The target is a DUF3168 domain-containing protein from an unclassified Janthinobacterium.

Target sequence: MSQTKIRAALESALASIKPGIDTAYQNIAYKPVTDKEYQAAYFLPAPPDNRSMGDGSRQERGIFQVNLMYPKGKGTAAAGARAELIQSLFRRGASFAKDDITVQIERTPEISDGREDEDRWFVPVKIRWFCNL

Starting minibinder sequence: DELAAAMGPDYAEFRELYREVSGDDEFDEDLAIRYLQASPDHRSPRTRRRIRRFLRQIERVLARRR

Predicted complex (target, then binder):
Amino acid sequence: MSQTKIRAALESALASIKPGIDTAYQNIAYKPVTDKEYQAAYFLPAPPDNRSMGDGSRQERGIFQVNLMYPKGKGTAAAGARAELIQSLFRRGASFAKDDITVQIERTPEISDGREDEDRWFVPVKIRWFCNL
Amino acid sequence: DELAAAMGPDYAEFRELYREVSGDDEFDEDLAIRYLQASPDHRSPRTRRRIRRFLRQIERVLARRR
């Protein structure tokens, strides 16, 4: 299935960033540890947008959002640096292969303003991707 | 929008929850539903209860259209 391969490509790329941090993935329990940073990964495919290139041709598109969840009260630099590593890896035009498909990054990932959320400094990073099939 | 009419005042609360948990100031109803459904299991119990409440309400509304 193409969405399974697309998810795997994006999650593997995120996991490749060094140093690693705890990652909360969909359908896997994760209990945040007090005073330890983590990120939450959301795979959000959009409805298919078919292009007429022949029978069965189509384009998948969507958002891969990474929510950086850092301990609050320790400034903004650590989460900001991590957001920039993500933005650099998933730069516009970057490609990530899995099996017979290639996922591409449509535009520079959007790093939103950080905000406090309970005990966290929360920085959302939105990655827009597409995959021609 | 049928969902907005069916939820009444709760629709505004649903949009606000989405903004809070996603950091996305723009609202796309279909994306917001998918986002809440996709939420990894890392949220506090209070936030998880809020998400479940709205998803159940939305499911009930969508089921009525069948």

All structures and changes in binding described here are computed predictions, not measurements.

The first candidate carries Glu20Asp in the binder's second helix, and the calculation neither favors nor disfavors it. Both acidic side chains only graze the target's Phe122, so shortening this one changes little. Elsewhere, binder Asp41 loses its packing against target Ala29 at no apparent cost. The starting design remains the running best.

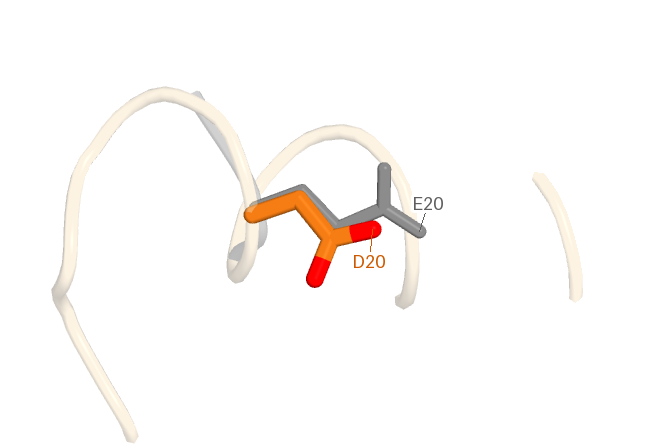
Glu20Asp, with no target residue close enough to draw; close-ups show the old side chain in gray, the new in orange and target residues in blue. In every panel, a dashed line is a polar contact in that particular model; the text goes by what most predictions agree on, which may be fewer bonds.

Together, His42Met, Ser44Asn and Thr47Lys are strongly disfavored by the calculation. In the running best, His42 rests against the target's Ala24, Tyr38 and Ala40 and hydrogen-bonds to Tyr38, while Ser44 bonds to target Glu118, which Thr47 just brushes. Methionine cannot reproduce the histidine ring's polar bond, a possible cause, but the candidate has no reliable placement from which to read new contacts.

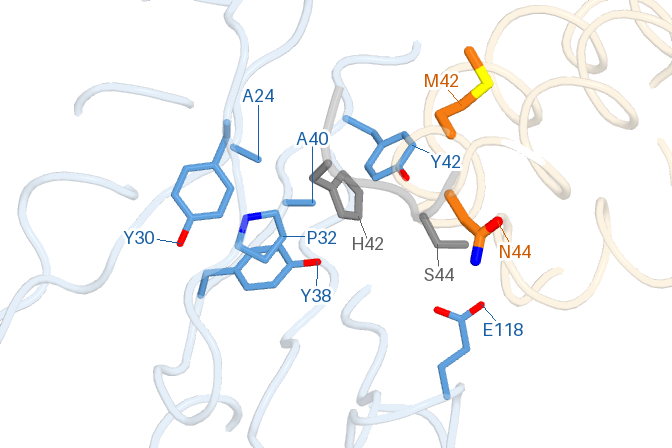
His42Met and Ser44Asn, overlaid on the earlier design's pose, near target Ala24, Tyr38, Ala40 and Glu118.

The next candidate combines Arg19Gly, Gly23His and Arg43Glu, and is also heavily disfavored. Its binding geometry is uncertain. Removing Arg19 should relieve a like-charge approach to target Arg115, but Glu43 puts an acid where arginine paired with target Asp117. Histidine also adds bulk at a loop glycine lying close to the target's Ser112, Arg115, Phe122 and Pro124.

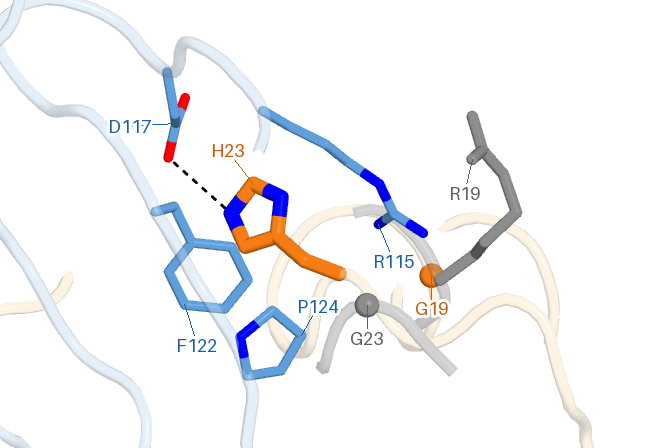
Gly23His and Arg19Gly beside target Arg115, Asp117, Phe122 and Pro124.

The calculation disfavors Glu20Ala with Ser22Thr and Ser39Phe. Ser22 hydrogen-bonds to target Gln65 through a backbone contact, while Glu20 and Ser39 lie at the fringes of the target's Phe122 and Tyr42, respectively. Branching at 22 or a large ring at 39 could crowd the interface, though no dependable pose confirms either.

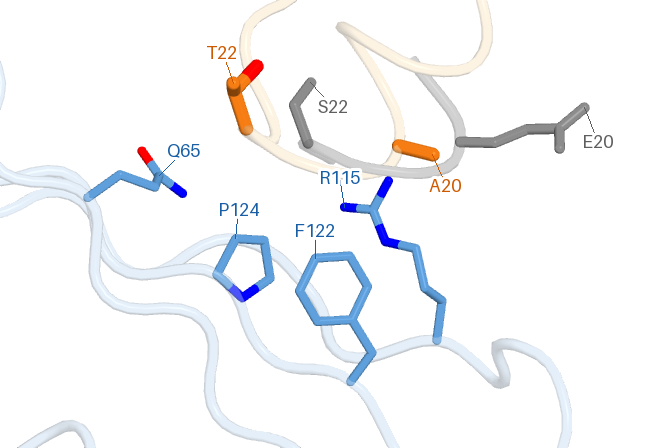
Ser22Thr and Glu20Ala with target Gln65, Arg115, Phe122 and Pro124.

Arg19Glu, Gly23Asn and Arg34Phe make a strongly disfavored candidate, with no clear docked position. Glutamate at 19 ought to complement target Arg115, yet any such benefit fails to carry the set. Phenylalanine cannot donate the hydrogen bond that Arg34, in the third helix, gives to the backbone of target Pro45, and the loop again loses its compact, flexible glycine.

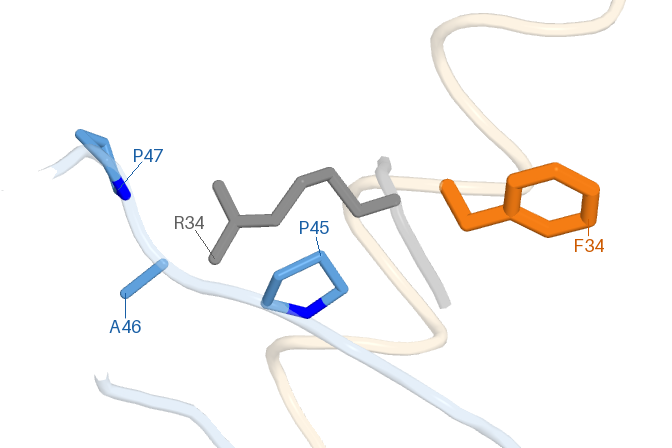
Arg34Phe, overlaid on the earlier design's pose, beside target Pro45, Ala46 and Pro47.

Combining Val21Ile, Asp24Glu, Arg34Ala and Pro40Leu is disfavored by a wide margin. Val21 makes only glancing contact, and Glu24 keeps the charge that pairs with target Lys126, though at a longer reach. Ala34 cannot make the bond to target Pro45, and leucine replaces a proline nestled against the target's Ala24, Tyr25, Gln26 and Tyr42. The complex is too uncertain to apportion the loss.

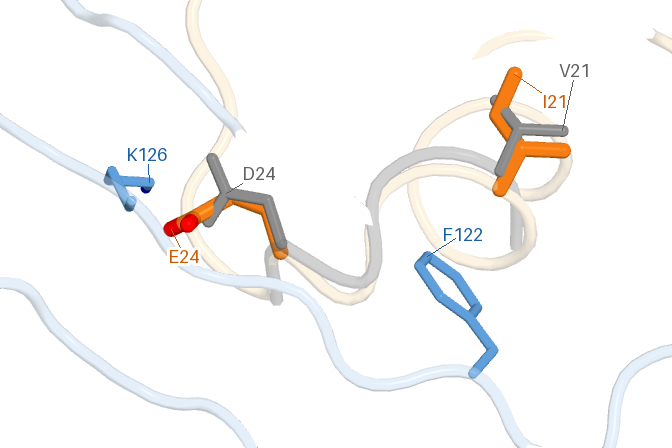
Asp24Glu and Val21Ile, overlaid on the earlier design's pose, near target Phe122 and Lys126.

With Leu31Glu, Ala38Ser and His42Phe, the candidate is sharply disfavored and cannot be placed reliably. Leu31 lies against the target's hydrophobic Leu44 and Ile63, where a charged group would be costly to bury. Ser38 adds polarity where alanine meets target Gln26, and Phe42 keeps a ring but gives up histidine's hydrogen-bonding ability. Any of these could contribute.

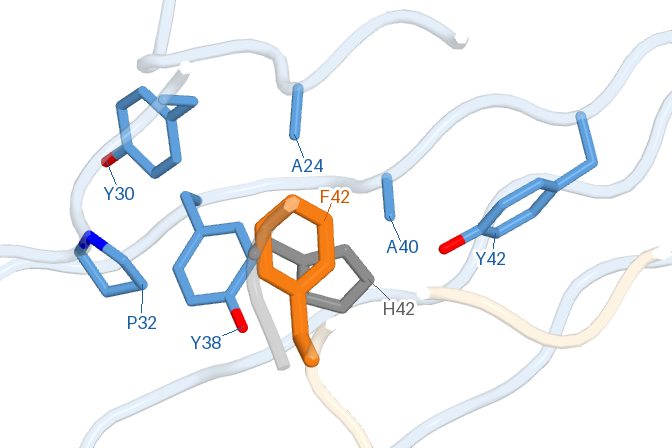
His42Phe among target Ala24, Tyr30, Pro32, Tyr38, Ala40 and Tyr42.

On its own, Asp24Lys is disfavored by the calculation. Asp24, in the loop after the second helix, forms a salt bridge with target Lys126. Lysine turns that attraction into likely repulsion. Although the new arrangement is unresolved, this isolated substitution suggests that negative charge suits the position.

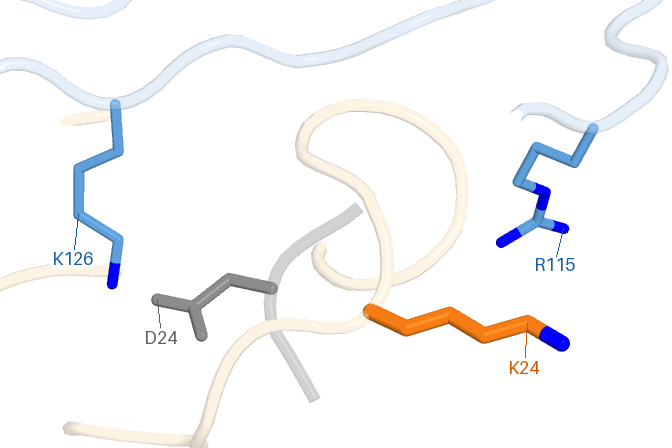
Asp24Lys with target Arg115 and Lys126.

The calculation strongly disfavors the set Ser22Asn, Arg34Glu, Tyr35Trp and Pro40Met, and settles on no convincing complex. Tyr35 lies against target Tyr42 and hydrogen-bonds to both it and target Asn67; tryptophan is larger and lacks the hydroxyl. Glu34 cannot ordinarily donate to a backbone carbonyl, and the substitutions at 22 and 40 enlarge residues already touching the target.

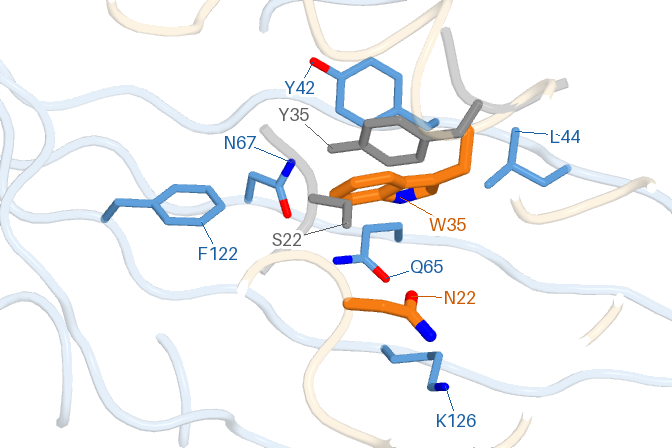
Tyr35Trp and Ser22Asn near target Tyr42, Leu44, Gln65 and Asn67.

Arg43Met, tested alone, is disfavored. Arg43 reaches from the loop after the third helix to hydrogen-bond with target Tyr42 and form a salt bridge with target Asp117. Methionine offers similar length without those polar interactions. No trustworthy pose emerges, so the inference is only that it gives up arginine's contacts without adequate replacement.

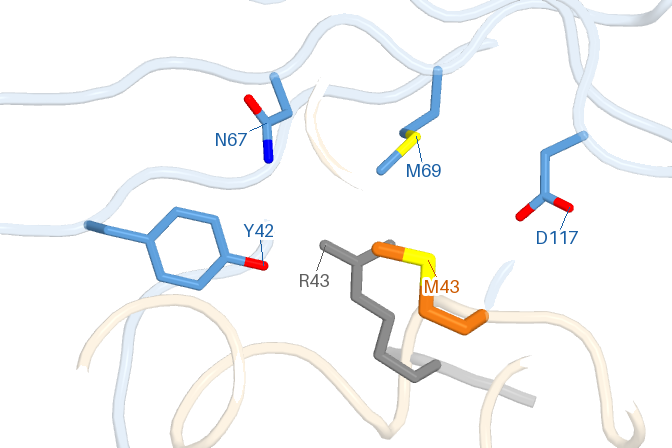
Arg43Met beside target Tyr42, Asn67, Met69 and Asp117.

A candidate bearing Glu20Arg, Ser22Pro and Arg34Met is heavily disfavored, and its contacts cannot be assigned. Proline is likely to distort the second helix just where position 22 bonds to target Gln65. Arg20 adds positive charge near target Arg115, and Met34 again removes the donor for the backbone of target Pro45.

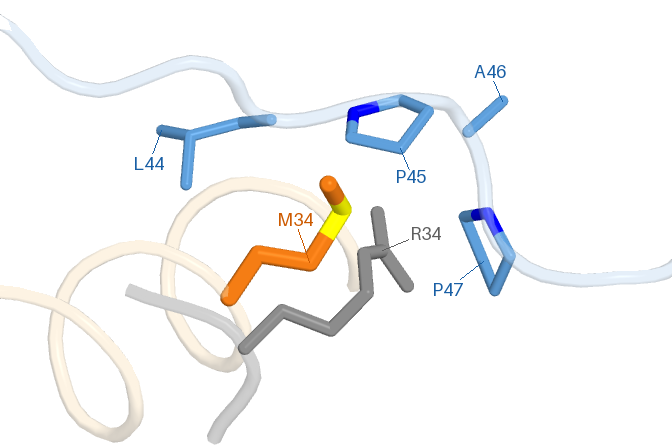
Arg34Met with target Leu44, Pro45, Ala46 and Pro47.

Tyr35Phe, Pro40Asp and Arg43Pro together leave the calculation essentially indifferent. Phe35 loses tyrosine's hydrogen bonds but packs against the target's Tyr42, Leu44 and Gln65. Asp40 holds no lasting contact, while Pro43 trades arginine's polar bonds for packing against target Tyr30, Pro32 and Tyr38. Binder Val21 gains a backbone hydrogen bond with target Asn67, and His42 and Asp41 lose some contacts. Gains seem to balance losses, suggesting that new packing can compensate for the salt bridge at 43. The running best is unchanged.

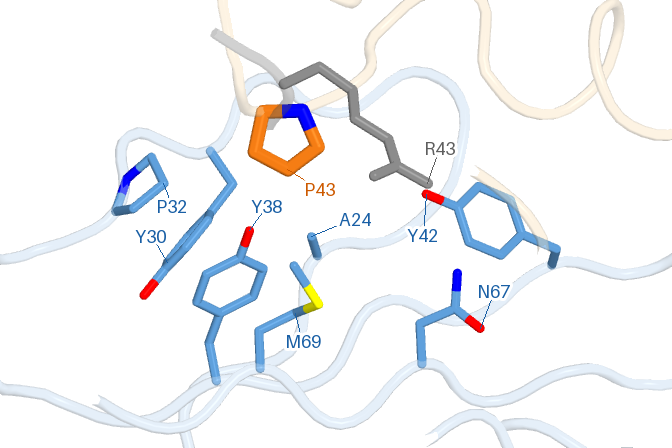
Arg43Pro with surrounding target residues, including Tyr30, Pro32, Tyr38 and Tyr42.

Ser22Tyr, Asp24Ile and Arg34Tyr are strongly disfavored as a group, leaving the binder without a well-defined position. Isoleucine removes the charge paired with target Lys126. The two tyrosines bring large rings to sites that hydrogen-bond with the target's Gln65 and Pro45, so poor fit may compound the lost salt bridge.

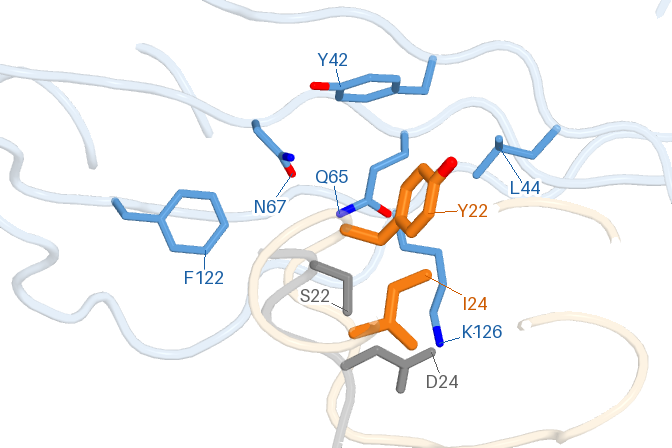
Ser22Tyr and Asp24Ile near target Gln65, Asn67, Phe122 and Lys126.

The calculation disfavors Ser39Ala with Ser44Asn and Thr47Met. All three remove small hydroxyl-bearing side chains. Ser39 and Thr47 touch the target only lightly, whereas Ser44 hydrogen-bonds to target Glu118, a bond that asparagine may present at the wrong distance. With the docking uncertain, that remains conjecture.

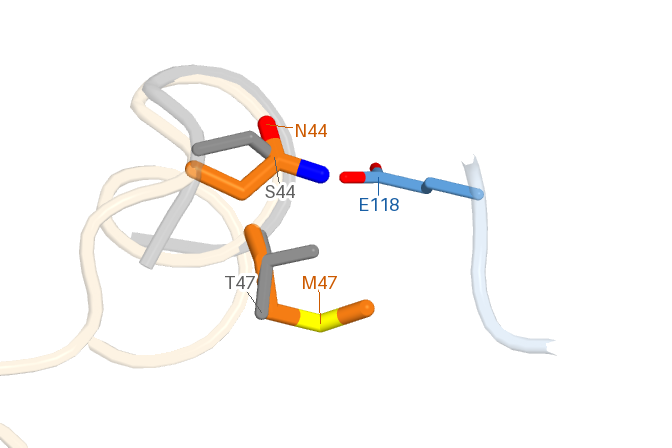
Ser44Asn and Thr47Met, overlaid on the earlier design's pose, beside target Glu118.

Tyr35Leu, Ala38Ser, Pro40Trp and Asp41Ile form another disfavored candidate. Leucine removes the aromatic ring lying against target Tyr42, while serine and tryptophan enlarge the residues facing target Gln26. Asp41 bonds to target Tyr30 from backbone to backbone, which isoleucine could in principle preserve. No reliable model of the complex separates these effects.

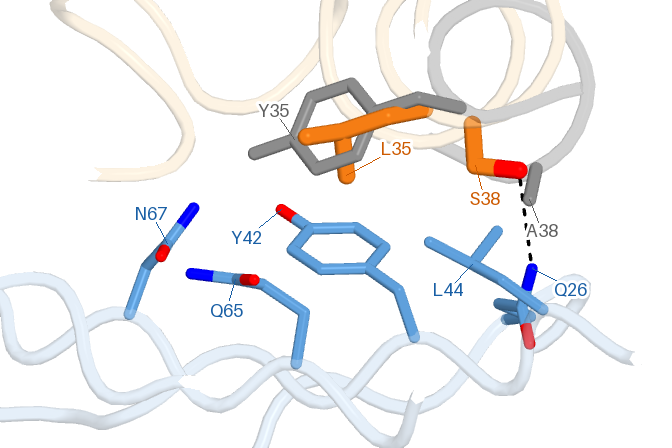
Tyr35Leu and Ala38Ser with target Gln26, Tyr42, Leu44, Gln65 and Asn67.

The single substitution Val21Thr is favored by the calculation and becomes the running best. Threonine keeps valine's branched shape while exchanging a methyl for a hydroxyl, and like valine it only skims the target's Asn67 and Phe122. The one other change is that binder Asp41 stops packing against target Ala29. The contacts do not explain the gain.

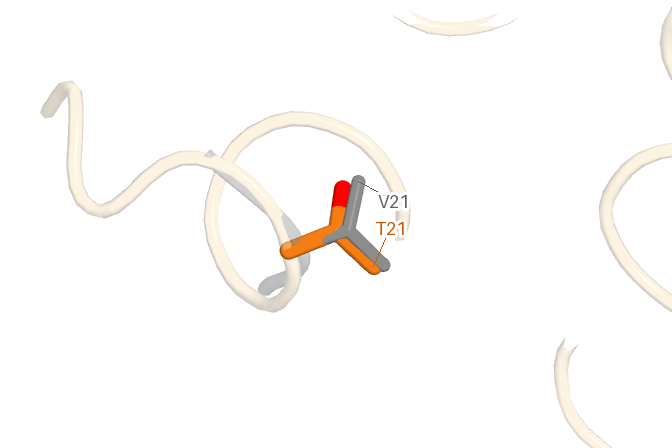
Val21Thr, with no target residue close enough to draw.

Added to Thr21, the combination of Ala6Gly, Arg34Gln, Asp41Arg and Arg43Phe is favored, and all four are carried forward. Gln34 preserves the hydrogen bond to the backbone of target Pro45 and adds packing against target Leu44. Phe43 exchanges arginine's polar contacts for packing on target Phe122. Arg41 gives up the backbone bond to target Tyr30, and Gly6, in the first helix, has no steady contact.

The interface shifts as well. Binder Glu20 and Gly23 gain backbone hydrogen bonds with the target's Arg115 and Ser112, respectively, and Arg19 moves clear of Arg115. Against that, binder Asp24 approaches the like charge of target Glu110, and Tyr35 and Ala38 lose their bonds to target Tyr42 and Gln26. The added packing plausibly helps, but no substitution can be credited alone.

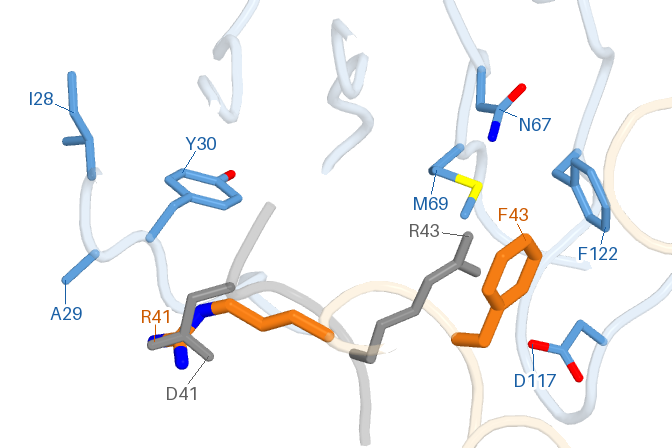
Arg43Phe and Asp41Arg near target Ala29, Tyr30, Asp117 and Phe122.

The calculation favors Leu31Ile with Leu36Phe and Gln37Arg, making this candidate the running best. Ile31 stays against target Leu44 but touches Ala46 in place of Ile63. Positions 36 and 37 have no persistent target contact before or after. Binder Asp24 gains a salt bridge with target Arg128 and leaves Glu110, Ala38 packs against target Tyr42, and His42 switches its hydrogen bond from target Tyr42 to Tyr38. Better charge pairing after a small repositioning may account for the gain.

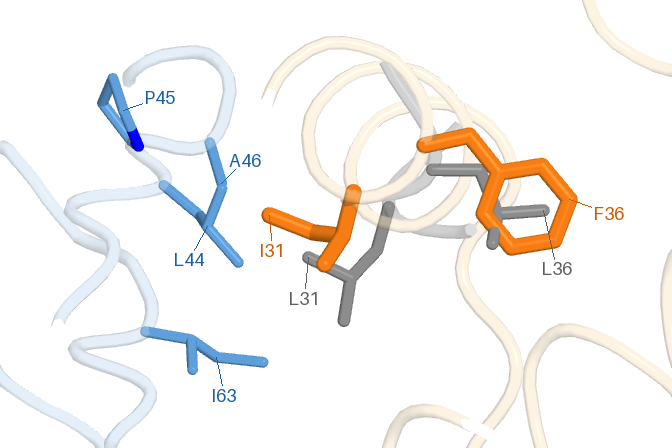
Leu31Ile and Leu36Phe with target Leu44, Pro45, Ala46 and Ile63.

Pro40Ala, Arg52Leu and Val61Ile are favored together and retained. None of these positions has a steady target contact on either side of the change, Pro40 having already lost its original packing. Binder His42 now packs against and hydrogen-bonds to target Tyr42, releasing Tyr38. Binder Ile31 loses target Ala46, and Arg41 loses a bond to the backbone of target Ile28. Alanine at 40 and the two substitutions in the fourth helix may act through the binder's own fold, though the contacts do not establish this.

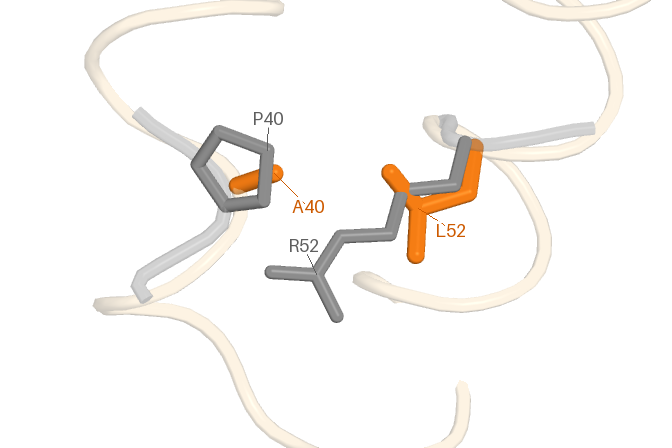
Pro40Ala and Arg52Leu, with no target residue close enough to draw.

This candidate is the best overall, strongly favored over the starting design and with a confidently predicted interface.

Final sequence: DELAAGMGPDYAEFRELYRETSGDDEFDEDIAIQYFRASARHFSPRTRRRILRFLRQIERILARRR

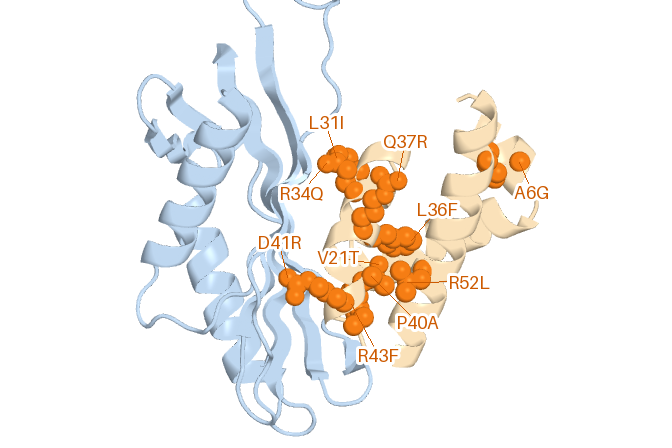
The final complex, with the target in pale blue, the binder in pale orange and side chains that differ from the start as orange spheres.

The predictions favor a binder whose third helix covers the target's Tyr42 and Leu44. That calls for an aliphatic side chain at binder position 31, an aromatic at 35 and small residues at 38 and 39. Tyr35 also hydrogen-bonds to target Asn67, although phenylalanine is tolerated in one combination. Position 34 appears to want a donor for the backbone of target Pro45, which glutamine supplies along with packing. His42 offers both a ring and a hydrogen bond to target Tyr42, and Phe43 pairs with target Phe122.

Around this core, the predictions favor acids facing the target's basic residues: binder Asp24 with Lys126 and Arg128, Glu26 with Arg107 and Arg128, and Glu20 with Arg115. Threonine is preferred to valine at 21. Binder Ser22 and Gly23 make backbone contacts with target Gln65 and Ser112, while Ser44 and Thr47 hydrogen-bond to target Asp117. Like charges remain close between binder Arg19 and target Arg115, and between binder Glu26 and target Glu110, with no candidate showing that relieving either helps.

The clearest things to avoid are lysine at 24 and methionine at 43, each disfavored alone in the starting design. Larger residues at 22, 23 and 44, charge at 31, and replacement of His42 appear only in disfavored combinations, so the predictions argue against them less firmly.